The starting design is a 121-residue nanobody aimed at LolB, an outer-membrane lipoprotein from Oleiphilus messinensis. It sits against a patch of the target's beta strands and their adjoining loops, using all three CDRs and a little of its framework. Nothing here was measured in a lab: the structures are modelled, and each mutation's effect is judged from the predicted interface.

The target sequence, which may cover just one domain: MQHRMLSTLTHWSINGKIGIRQPGQSESAAINNWSQRGDHYNIDLSSLLLGMGAIHIEGNLDYILLSDSDEQNIYSDDPESLLEQHAGWTLPLAYIADWVKGIPSPGSPYRLEFTAEGRLAHVEQSGWTVTYRNFLEVGDYPLPAKITITDGERRIIIVINQWQLL

The starting nanobody: QVQLQESGGGLVQPGGSLRLSCAASGRIEPRNLLSWFRQAPGKEREFVAVAISVFGKIFYADSVQGRFTVSRDDAKNTVYLQMNSLKPEDTAVYYCAIKVRDPGGEVKRYWGQGTQVTVSS

In silico complex, binder last:
Amino acid sequence: MQHRMLSTLTHWSINGKIGIRQPGQSESAAINNWSQRGDHYNIDLSSLLLGMGAIHIEGNLDYILLSDSDEQNIYSDDPESLLEQHAGWTLPLAYIADWVKGIPSPGSPYRLEFTAEGRLAHVEQSGWTVTYRNFLEVGDYPLPAKITITDGERRIIIVINQWQLL
Amino acid sequence: QVQLQESGGGLVQPGGSLRLSCAASGRIEPRNLLSWFRQAPGKEREFVAVAISVFGKIFYADSVQGRFTVSRDDAKNTVYLQMNSLKPEDTAVYYCAIKVRDPGGEVKRYWGQGTQVTVSS
């Protein structure tokens, strides 16, 4: 029931922090704004080092426009490859917007685990394990406040300070 | 399978204009990426322009910004490239390309055979 309700939440925004650790790289950034409208994202990130290294990302699964602090505007029709090449990040873009809401992504097999209190604790999907800590009550939705995503080599931590329903 | 056919290339003097067309066989959806690329002699194929109807997004390479205009007509399965103020460095084979993502998430890319554009006095 809650999975089905969250699937209809398609317009939202968050702010918070993202941390990425992978072989040869450990990095963190402020999420100044991540707005999602359907499958289209607009994400403003900045380095925690005095705001240096601001990045704006806009697109969907099929294209990305990246703008950085050097005023480069880069288009790619392969978003995951651009992020890896330009920022060194390996991110599961096909899934991450669903996982952030606290649901599995449609279209591939998944396994869910819940706490004794009935809150979502883990999503296992496509070789990744998503772990949820703390939820916020936002309107009628229980939405995640801290998400850890790992495939055993890479770890992505998203801390959400605020949800806005759009 | 999508087949793409470019047309409209030719020989033109510097400062002139050409309009390229790319007709696609099969269905084109608004979120499909319809792009133009070009390849000059001895160089790598490079991006020129893309039109994404579902989001109203159009992007151009810096080298053609302000001179080229891309548009698409999804009802006719066609994408166009209007090229104005042509320069000798625009001489290349121009390719139309489409990126399609099926419901299962598999991505396929299709290319046309290309049309020659030569800008020479």

Residues are numbered sequentially along each chain, without an antibody numbering scheme. The middle of the interface is largely hydrophobic. The binder's Phe47, Val50 and Phe59 gather around the target's Tyr75, while its Leu33, Ile52 and Phe55 meet the target's Tyr63. Around this core, the binder's Arg31 forms a salt bridge with the target's Asp39, Lys57 with Glu58, Lys99 and Arg101 with Asp62, and Arg109 with Asp77.

Every mutation is in the binder. Each mutant is built on, and compared with, the current lead, the best design up to that point.

## Mutant 1: V100Q and R109Y

With V100Q and R109Y, both in CDR3, predicted affinity is higher. Position 100 has no lasting target contact as either valine or glutamine. Arg109 had a salt bridge and a backbone hydrogen bond with the target's Asp77, which Tyr109 only grazes. Elsewhere, the binder's Phe59 gains contact with the target's Ile74, while Leu33 loses Asp77, Phe55 loses Tyr63, and Lys99 loses its salt bridge to Asp62.

These contacts don't readily explain the gain, and neither mutation can be credited alone. Both carry forward in the new lead.

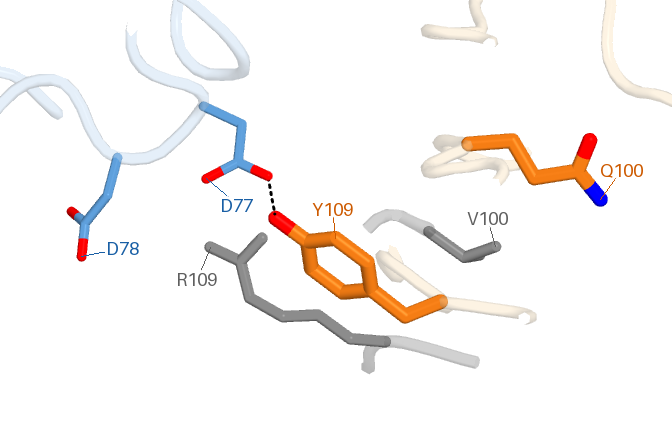
R109Y and V100Q near the target's Asp77 and Asp78, with old side chains in gray, new ones in orange and target residues in blue. These views use one predicted model apiece and draw its polar contacts as dashes; the text goes by what most predictions agree on, which may be fewer bonds.

## Mutant 2: R101W and Y109M

Combining R101W and Y109M ranks far lower, and the model can no longer place the nanobody reliably. Arg101 had paired with the target's Asp62, a charge interaction that tryptophan cannot supply. That seems a likelier cause than losing Tyr109's light touch on Asp77, though the two are not separated here.

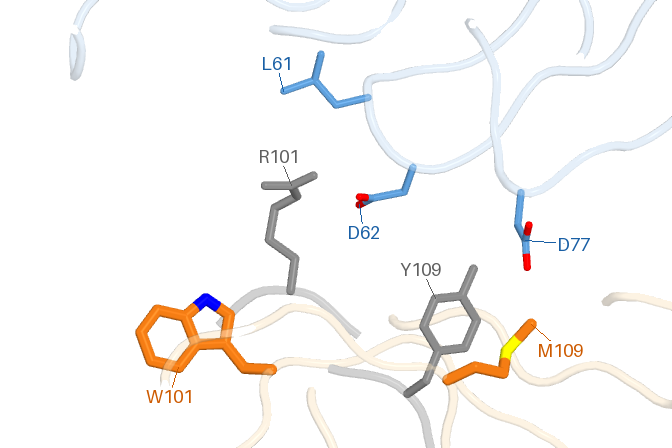
R101W and Y109M overlaid on the lead's pose, with the target's Leu61, Asp62 and Asp77.

## Mutant 3: L33M

L33M, in CDR1, is predicted to destabilize the complex severely. Leu33 rests against the target's Asp62 and Tyr63, whereas the methionine version has no dependable docked position. Both residues are hydrophobic, so shape may be what matters: a compact, branched side chain has given way to a longer, more flexible one.

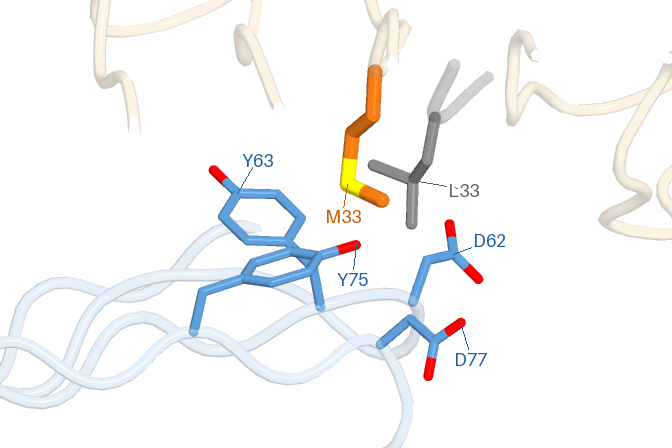
L33M beside the target's Asp62, Tyr63, Tyr75 and Asp77.

## Mutant 4: S35G

Predicted binding is sharply reduced by S35G. Ser35 only brushes the target's Tyr75, yet with glycine the binding mode becomes uncertain. So faint a contact hardly accounts for the drop. The serine may instead help support the nanobody's own structure beneath the interface.

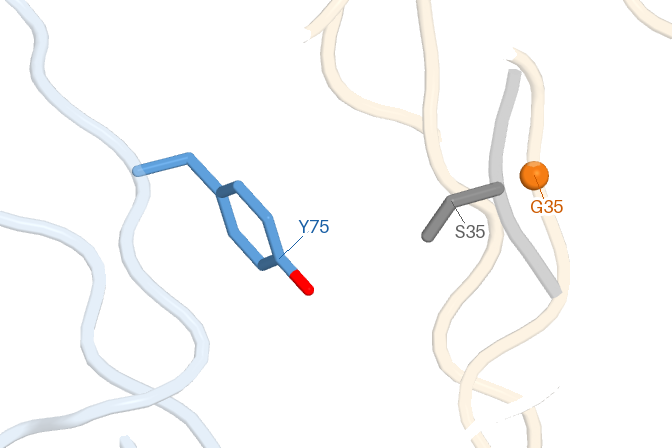
S35G overlaid on the lead's pose, next to the target's Tyr75.

## Mutant 5: V54H and R101I

The mutant carrying V54H and R101I ranks far below the lead, with no trustworthy arrangement of the two proteins. Val54, in CDR2, had only skimmed the target's Asn60, while Arg101 held the salt bridge to Asp62. Isoleucine removes that charge, though the bulkier histidine could share the blame.

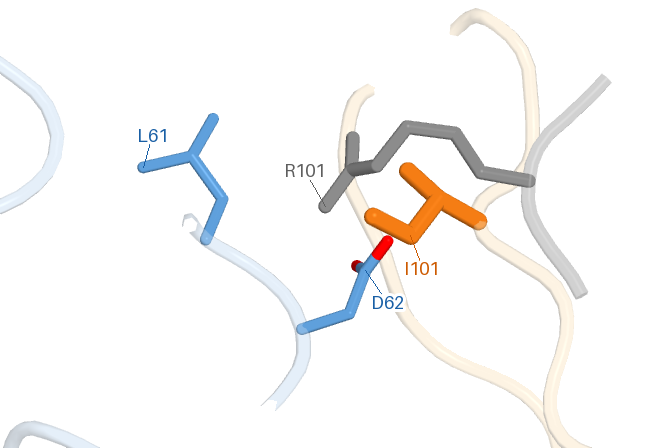
R101I overlaid on the lead's pose, with the target's Leu61 and Asp62.

## Mutant 6: S35W and Y109R

S35W together with Y109R is predicted to be very harmful, leaving the docking unresolved. Arginine at 109 was compatible with a docked complex in the starting design, so suspicion falls on the tryptophan. The small Ser35 already reaches the target's Tyr75, and a double ring may not fit there.

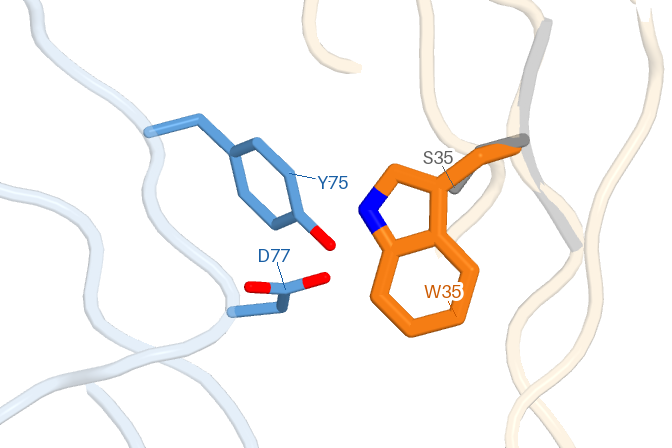
S35W overlaid on the lead's pose, with the target's Tyr75 and Asp77.

## Mutant 7: F59V and Y109S

Predicted affinity is much lower with F59V and Y109S, and the model settles on no clear complex. Phe59, in CDR2, spreads its ring across the target's Leu65, Asn73, Ile74 and Tyr75. Valine is probably too short to cover that surface, although shrinking Tyr109, at the edge of Asp77, may also contribute.

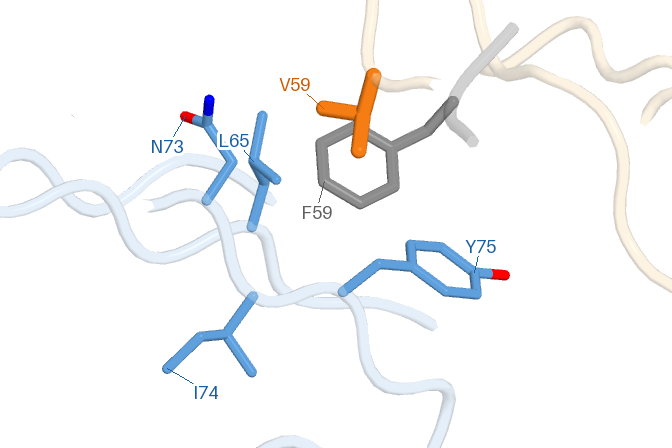
F59V beside the target's Leu65, Asn73, Ile74 and Tyr75.

## Mutant 8: V54E

V54E is predicted to stabilize the complex. Where valine only skimmed the target's Asn60, glutamate hydrogen-bonds to His40, Asn60 and Tyr63, and also nestles against the histidine and tyrosine rings. All of these side chains can donate hydrogen bonds, which suits a carboxylate.

The new negative charge lies close to the target's Asp39, but the added interactions apparently outweigh the repulsion. Glu54 joins Gln100 and Tyr109 in the current lead.

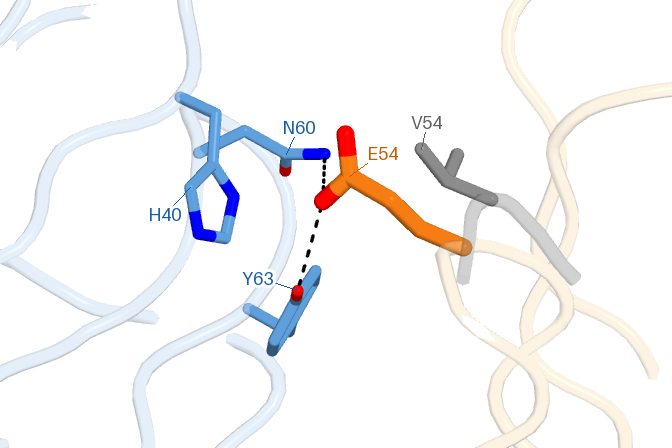
V54E among the target's His40, Asn60 and Tyr63.

## Mutant 9: R31Y and E54H

Making R31Y and E54H at once greatly reduces predicted binding, and the nanobody's placement becomes unreliable. Tyrosine cannot reproduce Arg31's salt bridge with the target's Asp39. Histidine removes the like charge near that aspartate, but is probably a poor substitute in Glu54's hydrogen-bond network. Either change could be responsible.

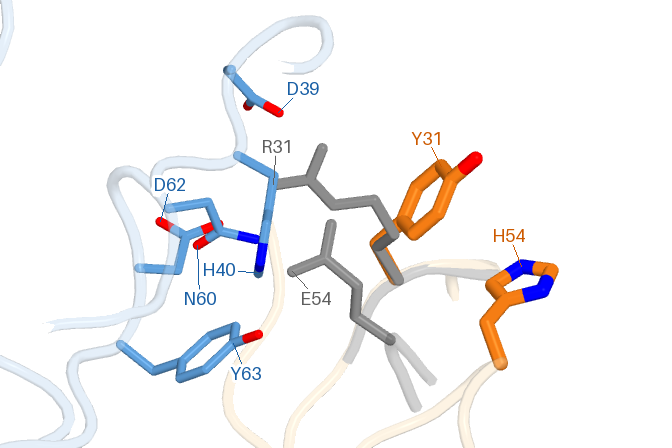
E54H and R31Y overlaid on the lead's pose, with the target's Asp39, His40, Asn60, Asp62 and Tyr63.

## Mutant 10: S35F

S35F ranks far lower. Phenylalanine does press against the target's Tyr75, which serine only brushed, but the whole nanobody shifts. The binder's Val50 and Ile52 lose Tyr75, and Glu54 no longer lies near Asp39. Val50 now meets the target's Leu65, while the binder's Tyr60 backbone and Lys99 gain hydrogen bonds to Asn73 and Tyr75, respectively.

The ring seems to win its contact by disturbing a better arrangement. Since glycine also fares poorly, this position appears to favor something very close to serine.

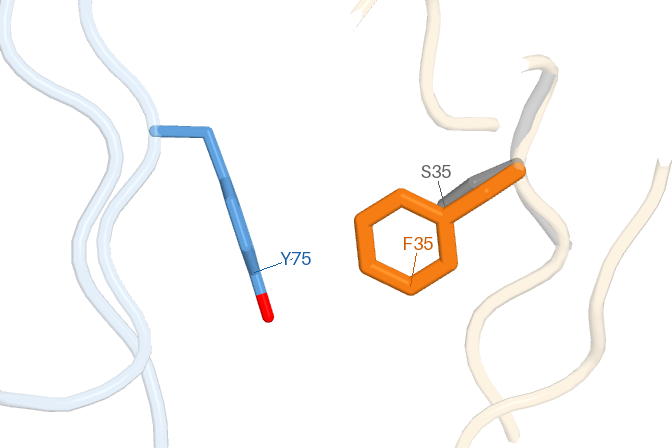
S35F beside the target's Tyr75, with the previous binder overlaid on the new pose.

## Mutant 11: R31V and R101F

R31V plus R101F is predicted to be strongly destabilizing, with no convincing binding mode left. The arginines had paired with the target's Asp39 and Asp62, respectively. Hydrophobic replacements leave those acidic loop residues without these partners, a plausible cause even if each mutation's share is unknown.

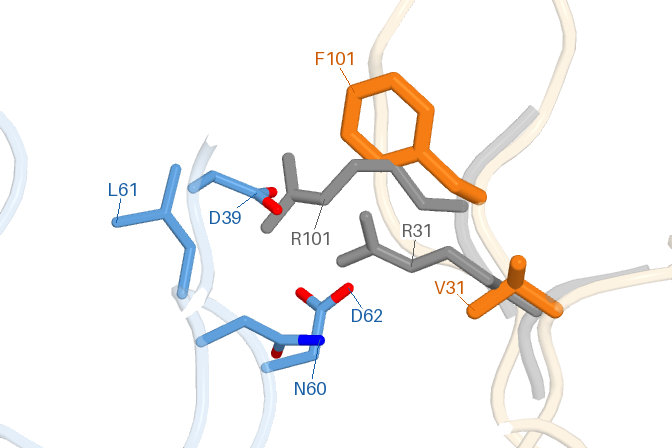
R101F and R31V overlaid on the lead's pose, with the target's Asp39, Asn60, Leu61 and Asp62.

## Mutant 12: F55N and G104S

With F55N and G104S, predicted binding is essentially unchanged. Phe55 lay against the target's His40, while Asn55 makes only glancing contact with Glu58, Tyr63 and Leu65. Position 104 has no persistent target contact either way. The binder's Glu54 also stops leaning on Tyr63, and Phe59 on Ile74. The ring at 55 therefore looks dispensable, but with no gain the lead stays as it is.

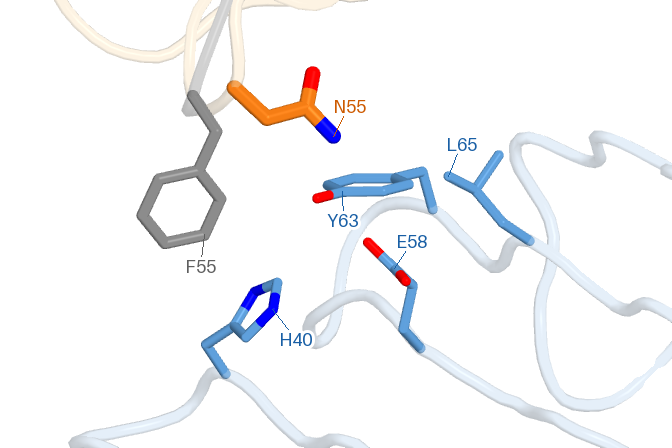
F55N with the target's His40, Glu58, Tyr63 and Leu65.

## Mutant 13: V50L and F59S

Pairing V50L with F59S makes predicted affinity much lower and the docking uncertain. Both original residues touch the target's Tyr75. Serine gives up the broad ring that also covered Leu65, Asn73 and Ile74, and the larger leucine may crowd the tyrosine. Both mutants that shrink Phe59 fare badly, though each carries a second mutation.

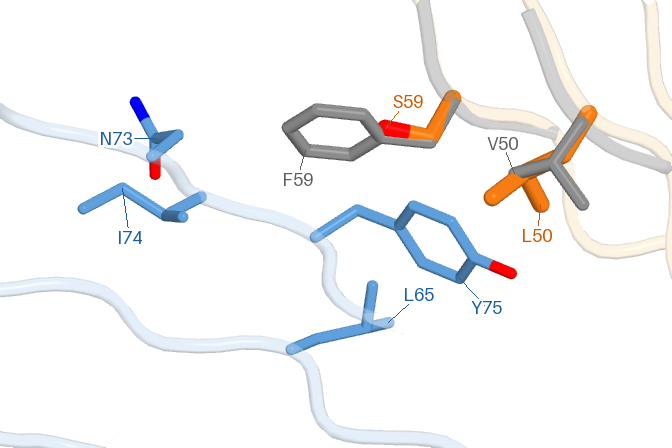
F59S and V50L overlaid on the lead's pose, with the target's Leu65, Asn73, Ile74 and Tyr75.

## Mutant 14: F55L and Y109L

The F55L and Y109L mutant ranks lower. Leu55 trades phenylalanine's contact with the target's His40 for Glu58, Tyr63 and Leu65, while Leu109 loses tyrosine's slight contact with Asp77. The binder's Lys99 also lets go of Asp62, including the hydrogen bond to its backbone. A loosened CDR3 could explain the decline, but it cannot be pinned on one mutation.

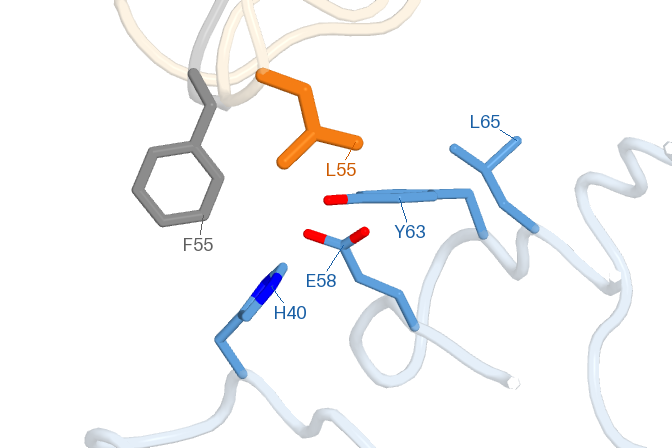
F55L with the target's His40, Glu58, Tyr63 and Leu65.

## Mutant 15: L33Q

L33Q is predicted to be harmful. Glutamine keeps leucine's contact with the target's Tyr63 and adds hydrogen bonds to Tyr75 and the Asp62 backbone, so the contacts alone don't explain the loss. Burying an amide costs interactions with water, which the new bonds may not repay. Given the methionine result, leucine's branched shape probably matters too.

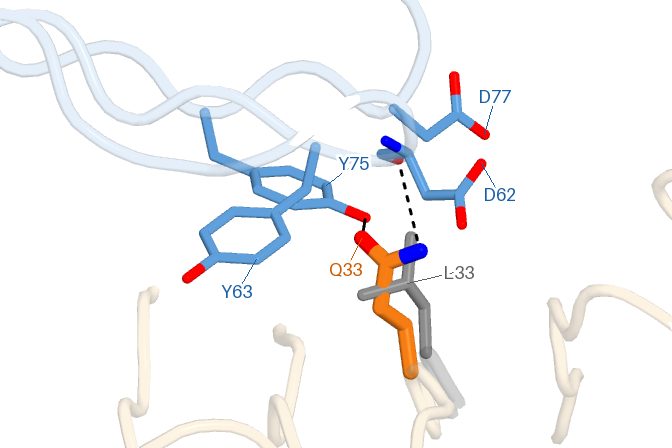
L33Q beside the target's Asp62, Tyr63, Tyr75 and Asp77.

## Mutant 16: I52F and K99H

Predicted binding falls steeply with I52F and K99H, and no reliable complex emerges. Ile52 fits against the target's Tyr63 and Tyr75, where phenylalanine may be too bulky. Lys99 hydrogen-bonds to the backbones of Asp62 and Asp77, a job for which the shorter, mostly neutral histidine seems ill suited. Their effects can't be told apart.

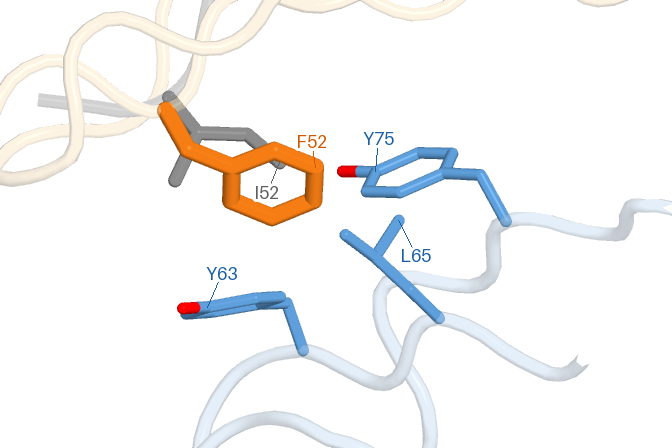
I52F overlaid on the lead's pose, with the target's Tyr63, Leu65 and Tyr75.

## Mutant 17: R101I

On its own, R101I ranks far lower. The salt bridge to the target's Asp62 disappears, and isoleucine finds no steady contact in its place. Farther away, the binder's Ile52 loses Tyr75 and Glu54 loses its hold on His40. This isolates Arg101's importance and suggests that its charge pair helps seat the wider interface, consistent with every earlier mutant that replaced it.

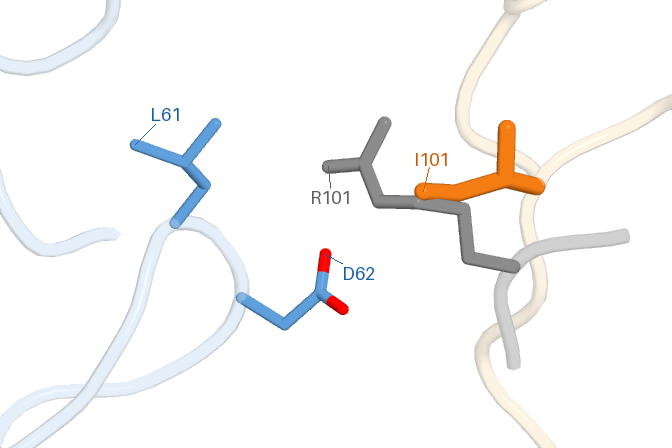
R101I near the target's Leu61 and Asp62.

## Mutant 18: F55Y

F55Y is predicted to be harmless, ranking about level with the lead. Tyrosine lies against the target's His40 just as phenylalanine does, and its hydroxyl brings no evident benefit. The lead keeps Phe55.

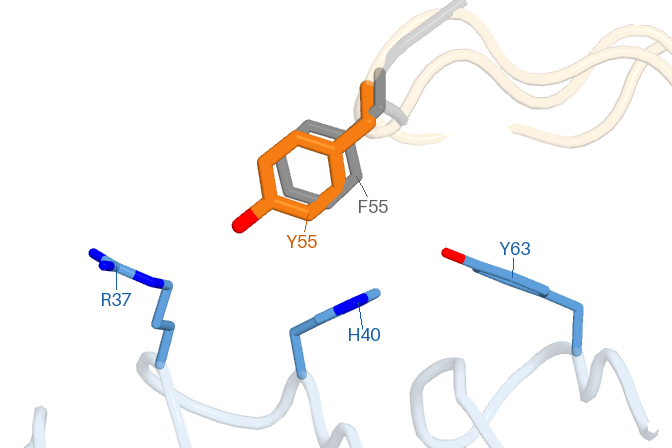
F55Y with the target's Arg37, His40 and Tyr63.

## What the predictions favor

The best design overall is mutant 8, carrying V54E, V100Q and R109Y. It ranks far above the starting nanobody, and its interface is modelled with confidence.

Its sequence: QVQLQESGGGLVQPGGSLRLSCAASGRIEPRNLLSWFRQAPGKEREFVAVAISEFGKIFYADSVQGRFTVSRDDAKNTVYLQMNSLKPEDTAVYYCAIKQRDPGGEVKYYWGQGTQVTVSS

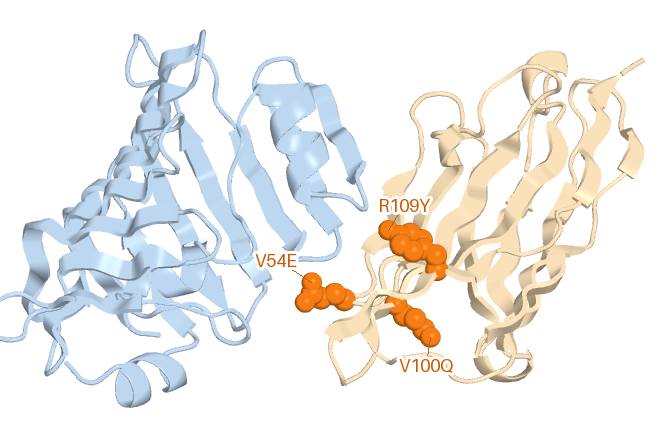
The whole final complex, with the target in pale blue, the binder in pale orange and side chains that differ from the start as orange spheres.

The predictions favor a closely fitted hydrophobic core around the target's Tyr63 and Tyr75. On the binder, that means leucine at 33 and a small serine at 35, alongside Phe47, Val50, Ile52 and a broad aromatic ring at 59. The case for keeping the last three rests on their contacts and on double mutants.

Around the core, the target's acidic residues suit positive partners. Arg101 at Asp62 has the clearest support, accompanied by Arg31 at Asp39, Lys57 at Glu58 and Lys99 reaching the Asp62 and Asp77 backbones. The polar site formed by the target's His40, Asn60 and Tyr63 favors glutamate at binder position 54. Position 55 is more forgiving, and the salt bridge from 109 is not required when Gln100 and Tyr109 are present together.

The changes to avoid are removing the charge at 101, swapping out Leu33, enlarging or removing the side chain at 35, and probably shrinking Phe59. Extra contacts are not enough in themselves: at 33 and 35, mutants that add them still have lower predicted affinity.